Side-chain replacements in a minibinder against a DUF5666 protein

The target is a DUF5666 domain-containing protein from Bacteroidota.

Target sequence: MTRYFTAALILLLMSCSGNSTETKDKDKYQKSQESMEEVEQKNPQRFLSAKIDTKKNLLGQTVVKGTITSTAKIVSFKDVSITLRFFSKTGALLEEDQDTVFETVSPGSSVKFKTKYFAPKDSDSVSVTVTGAKL

Starting minibinder, 90 residues: DRRLRLRLRIELEIRLRERIMEREMMIMKMNFEEFVARLNMMANRTRNPRMRMRLMRQIEMYSRQFRKKMRDMEQRERQWEYEMREIIER

Every structure and outcome here reflects how a computational model sees the interface, and none comes from a laboratory measurement.

Round 1 replaces Y with F at position 82, in the binder's second helix. The tyrosine rests against target F102 and E103 and hydrogen bonds to target T104. Predicted binding is essentially unchanged, so the starting design remains the incumbent, the best design so far and the basis for the next replacement. Phenylalanine keeps the packing but lacks the hydroxyl and loses the hydrogen bond, which suggests that this bond contributes little.

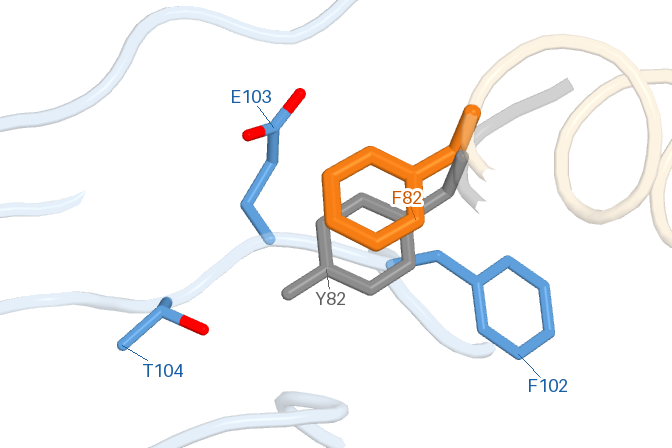
Y to F at binder position 82 beside target F102, E103 and T104, with the old side chain in gray, the new one in orange and target residues in blue. These views use one predicted model apiece and draw its polar contacts as dashes; the text counts only contacts that most of the models share.

Round 2 makes two replacements in the second helix, M to K at position 70 and E to S at position 86. The methionine lies against target F118, while the glutamate has no lasting contact with the target. Predicted binding is greatly reduced, and both are discarded. The model can no longer place the binder with confidence. Putting a charge where a nonpolar side chain covered an aromatic ring is the likelier cause, although the two replacements are not tested separately.

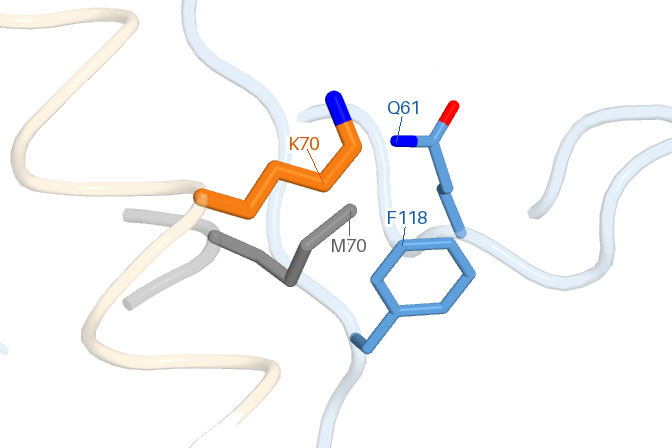
M to K at binder position 70, with target Q61 and F118.

Round 3 changes N to E at position 40, a site in the first helix that makes no persistent contact with the target. This leaves predicted binding about the same, and the incumbent stays. The glutamate finds no partner either, so the added charge probably sits too far away to matter.

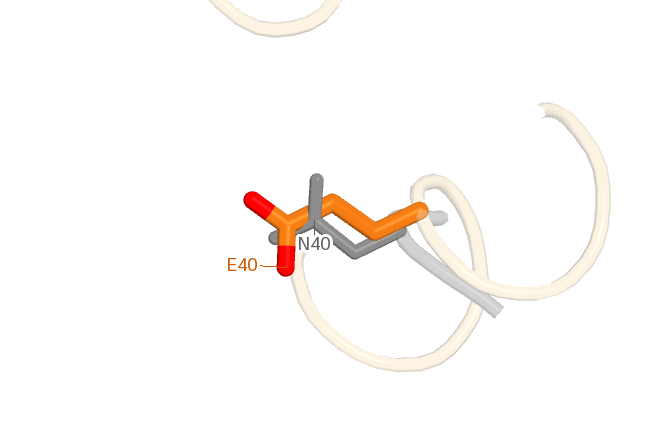
N to E at binder position 40, with no target residue near enough to draw.

Round 4 tries R to N at position 71, in the second helix. The arginine forms salt bridges with target E95 and D97 and packs against target D97 and Y117. The result is a large reduction in predicted binding, and arginine is retained. No reliable bound arrangement emerges. Asparagine is short and neutral, so it presumably supplies neither the reach nor the charge that suits this acidic stretch of target strand.

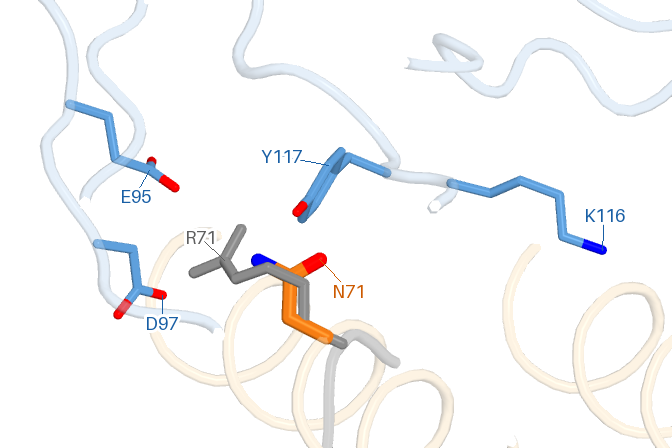
R to N at binder position 71, overlaid on the earlier design's pose, with target E95, D97, K116 and Y117.

Round 5 combines E to K at position 74 with Q to M at position 75, neighbors in the second helix. Binder E74 lies against target K116 and forms a salt bridge with it, and binder Q75 touches target F102. Predicted binding is reduced, and the pair is dropped. The methionine packs against target D99 and F102, but the lysine has no steady partner. In the first helix, binder E22 loses its salt bridge to target K116, and binder K29 its hydrogen bond to the backbone of target L59. Repulsion between the new lysine and target K116 may be responsible, though the methionine could share the blame.

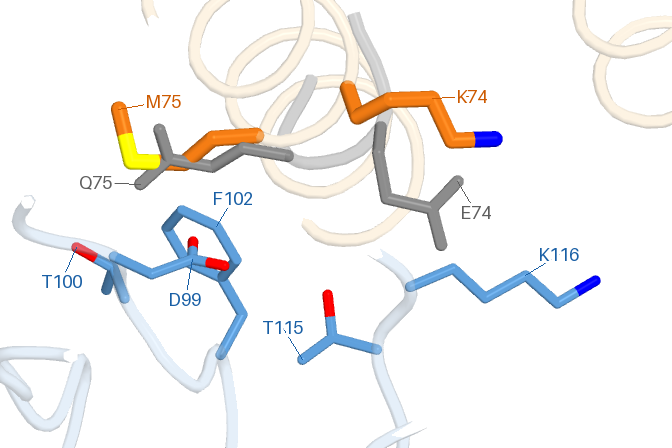
E to K at binder position 74 and Q to M at 75, with target D99, T100, F102, T115 and K116.

Round 6 replaces E with N at position 74, again removing the glutamate that pairs with target K116. Predicted binding is improved, and this variant becomes the incumbent. The asparagine only grazes target K116, so the contacts do not explain the gain. One possibility is that a negative charge near the target's acidic D97 and D99 costs more than the salt bridge returns. A salt bridge in a model is not necessarily worth keeping.

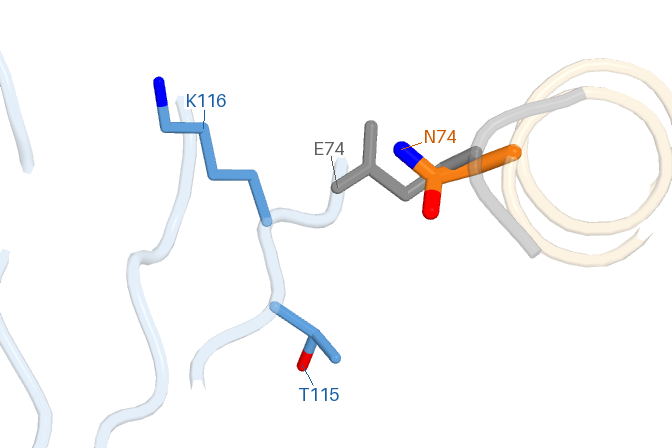
E to N at binder position 74, with target T115 and K116.

Round 7 changes R to H at position 67, in the second helix. The arginine pairs with target E95 and lies along target F118, A119 and P120, where a strand runs into a loop. Predicted binding is sharply reduced, so the incumbent stands. The binder's placement becomes uncertain. Histidine, shorter and mostly uncharged, probably cannot both cover this patch and engage the glutamate.

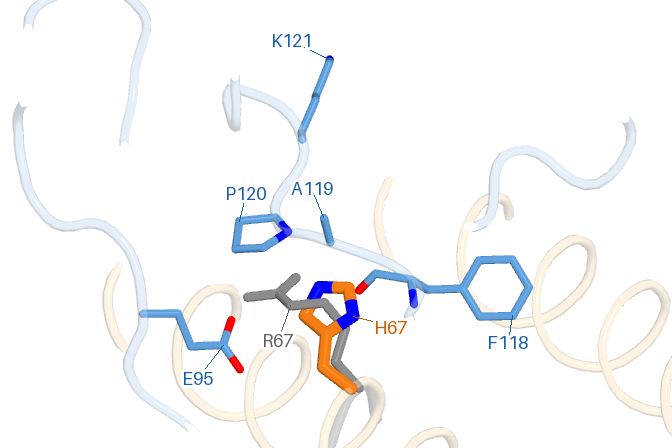
R to H at binder position 67, with target E95, F118, A119, P120 and K121.

Round 8 pairs R to K at position 67 with N to D at position 74. The arginine spans target E95 and the patch from F118 to P120, while the asparagine just brushes target K116. Together they greatly reduce predicted binding, and neither is kept. The model settles on no trustworthy complex. Lysine preserves the charge but lacks arginine's flat guanidinium group, and aspartate restores the negative charge removed in round 6. Either or both could account for the loss.

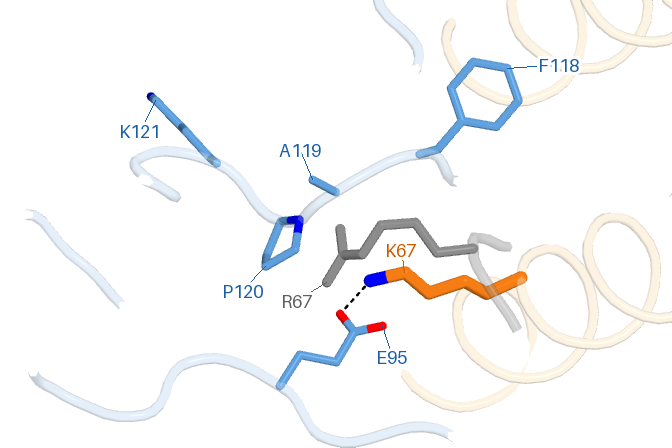
R to K at binder position 67, with target E95, F118, A119, P120 and K121.

Round 9 makes the replacement Q to R at position 79, where the second helix leans on target F102. Predicted binding is greatly improved, and the new incumbent carries both N74 and R79. The arginine still packs against target F102, and binder Q75 gains a hydrogen bond to target D99. Arginine can interact favorably with an aromatic face, and its charge may suit this acidic region, but the modest change in contacts only partly explains so large a gain.

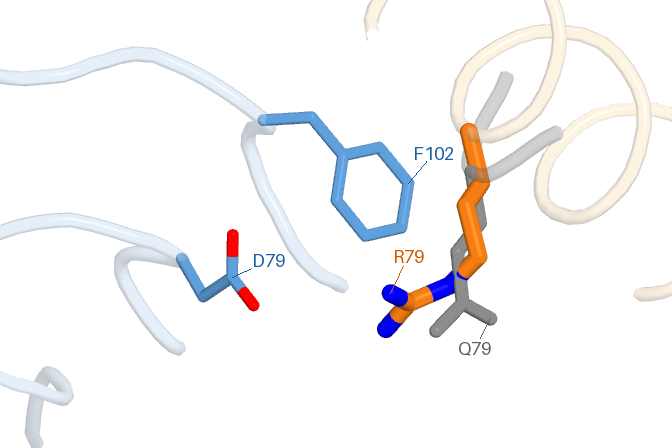
Q to R at binder position 79, with the target's D79 and F102.

Round 10 tries Y to N at position 82, whose tyrosine touches target F102 and E103 and hydrogen bonds to target T104. There is no appreciable change in predicted binding, and the incumbent keeps its tyrosine. Asparagine retains only the contact with target F102. Taken with round 1, this suggests that neither the hydroxyl nor the ring is essential here.

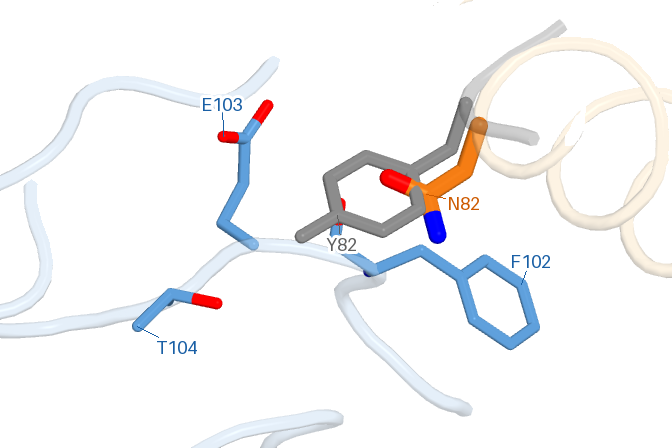
Y to N at binder position 82, with target F102, E103 and T104.

Round 11 applies R to N at position 71 to the current incumbent, in which the arginine still bridges to target E95 and D97 and packs against D97 and Y117. Predicted binding is reduced, and the replacement is set aside. The asparagine touches target Y117 and hydrogen bonds to the backbone of target F118, a residue that binder M25 now also contacts, but the salt bridges are gone. The penalty is milder than in round 4, perhaps because the replacements adopted since then help hold the binder in place.

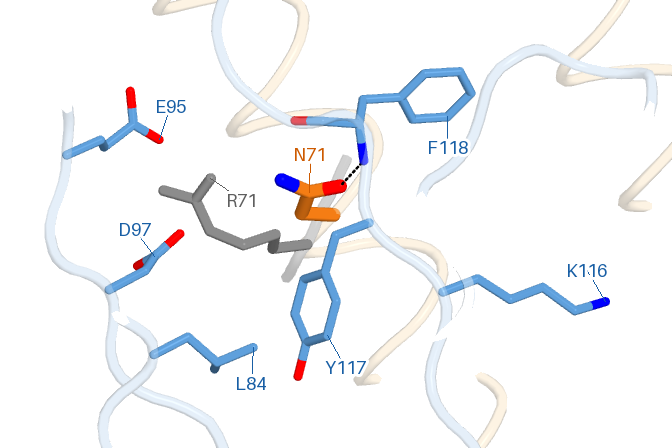
R to N at binder position 71, with target L84, E95, D97, K116, Y117 and F118.

Round 12 changes R to Y at both positions 78 and 79 in the second helix. Binder R78 forms a salt bridge with target D99, hydrogen bonds to the backbone of target T100, and lies against target F102 and T115. Binder R79 touches target F102. Predicted binding is much reduced, and both arginines stay.

Binder Y78 meets target V101 and F102 and hydrogen bonds to target E103, while binder Y79 remains on target F102. Contacts shift elsewhere too: binder E18 pairs with target K116, binder N74 bonds to that lysine's backbone, binder E22 touches target L59, and binder Y82 lets go of target E103 and T104. The new contacts apparently cannot make up for the lost positive charges and the hold on target D99 and T100, though the cost cannot be divided between the replacements.

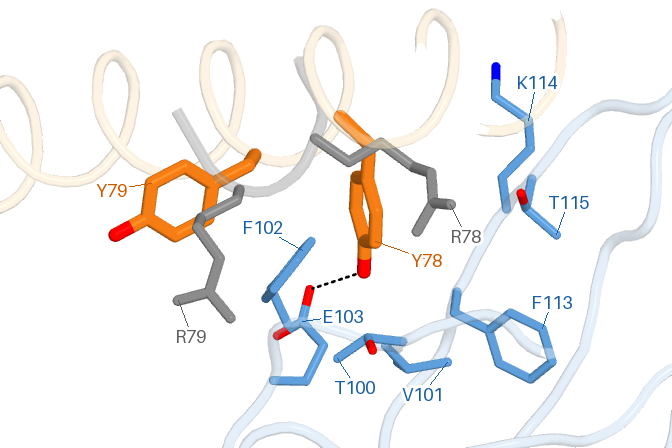
R to Y at binder positions 78 and 79, with target T100 through E103 and F113 through T115.

Round 13 makes K to R at position 68 and R to K at position 78, both in the second helix. Binder K68 pairs with target D97, and binder R78 engages target D99, T100, F102 and T115. A large reduction in predicted binding follows, and the incumbent is retained. Binder R68 keeps the bridge to target D97, but binder K78 only skims target F102 and K114. Binder R71 also loses its bridge to target E95, while binder N74 gains a hydrogen bond to target T115. Net charge is the same, so side-chain shape and hydrogen bonding probably matter. The contacts point to position 78, although that replacement is not isolated.

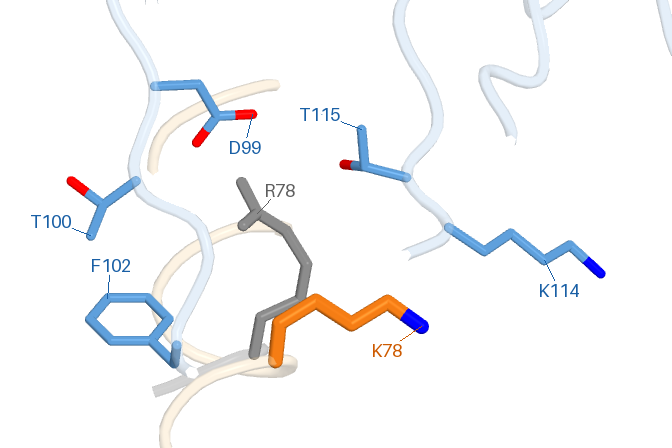
R to K at binder position 78, with target D99, T100, F102, K114 and T115.

Round 14 combines K to Q at position 68 with Q to M at position 75. The lysine forms a salt bridge with target D97, and binder Q75 hydrogen bonds to target D99 and touches target F102. The pair reduces predicted binding and is not carried forward. Binder Q68 scarcely reaches target D97, binder M75 packs against target D99 and F102 without the hydrogen bond, and binder N74 gains a bond to target T115. Giving up polar partners for the target's aspartates is a plausible cause, with either replacement contributing.

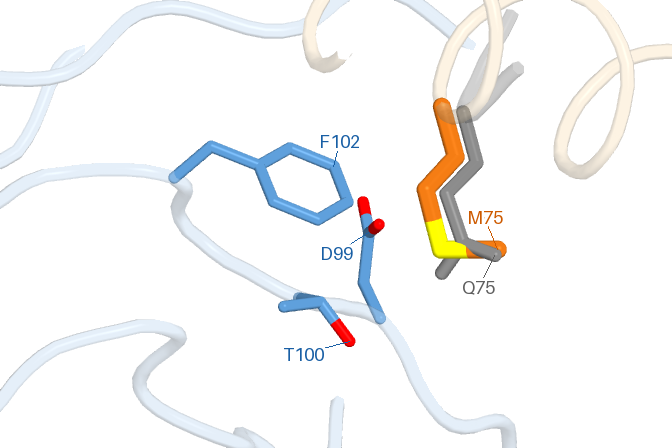
Q to M at binder position 75, with target D99, T100 and F102.

Round 15 tests R to L at position 67, where the arginine pairs with target E95 and covers target F118, A119 and P120. Predicted binding is severely reduced, and arginine stays. The model offers no dependable placement for the binder. Leucine might suit the nonpolar patch but cannot form a salt bridge. Every variant lacking R67 fares badly, which suggests that the site needs arginine's combination of reach, shape and charge.

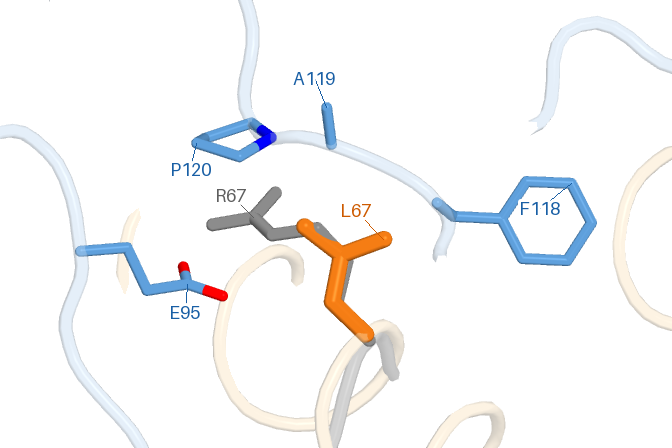
R to L at binder position 67, overlaid on the earlier design's pose, with target E95, F118, A119 and P120.

Round 16 makes R to K at position 71 and Q to K at position 75. The arginine bridges to target E95 and D97 and touches target Y117, while the glutamine bonds to target D99 and rests on target F102. Predicted binding is improved, and both replacements enter the incumbent. Binder K71 gives up target E95, keeps D97 and Y117, and adds a hydrogen bond to the backbone of target Q98. Binder K75 stays on target F102 and now bonds to target T100, and binder F66 comes into contact with target F118. Extra positive charge beside the acidic strand may help, but neither lysine can be credited alone.

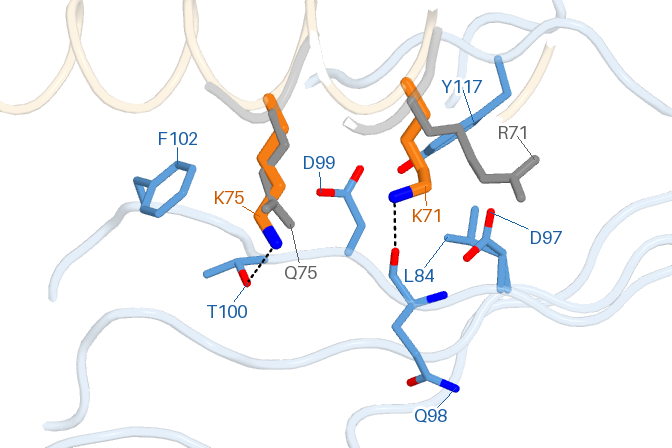
R to K at binder position 71 and Q to K at 75, with target L84, D97 through T100, F102 and Y117.

This incumbent is the best design overall. It carries R to K at position 71, E to N at position 74, Q to K at position 75 and Q to R at position 79. Its predicted binding is greatly improved over the start, and its interface is modelled with confidence.

Final sequence: DRRLRLRLRIELEIRLRERIMEREMMIMKMNFEEFVARLNMMANRTRNPRMRMRLMRQIEMYSRQFRKKMKDMNKRERRWEYEMREIIER

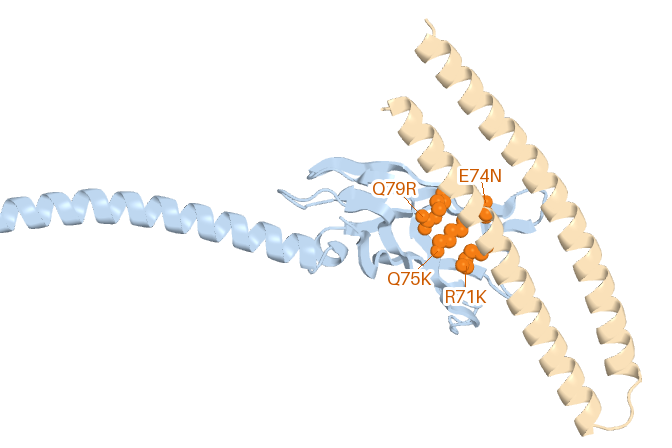
The whole final complex, with the target in pale blue, the binder in pale orange and side chains that differ from the start as orange spheres.

The predictions favor a binder helix that lays long, positively charged side chains along the target's acidic E95, D97 and D99 while covering its aromatic F102 and F118. Arginine is preferred at binder position 67, where it combines a salt bridge with packing, and at 79, against target F102. Paired replacements suggest keeping arginine at 78 for target D99 and T100, and a nonpolar side chain such as methionine at 70 for target F118. Binder position 71 favors a long basic residue, with lysine doing well alongside lysine at 75, and position 74 favors neutral asparagine over glutamate. Binder E22, M26, K29, R64 and F66 also contact the target in the final model, but their importance is untested. Positions 40 and 82 tolerate the replacements tried.

The predictions argue against histidine or leucine at binder position 67 and asparagine at 71. On the weaker evidence of paired replacements, they also disfavor lysine at 70, lysine or aspartate at 74, glutamine at 68, methionine at 75, tyrosines at 78 and 79, and treating lysine as interchangeable with arginine at 67 or 78.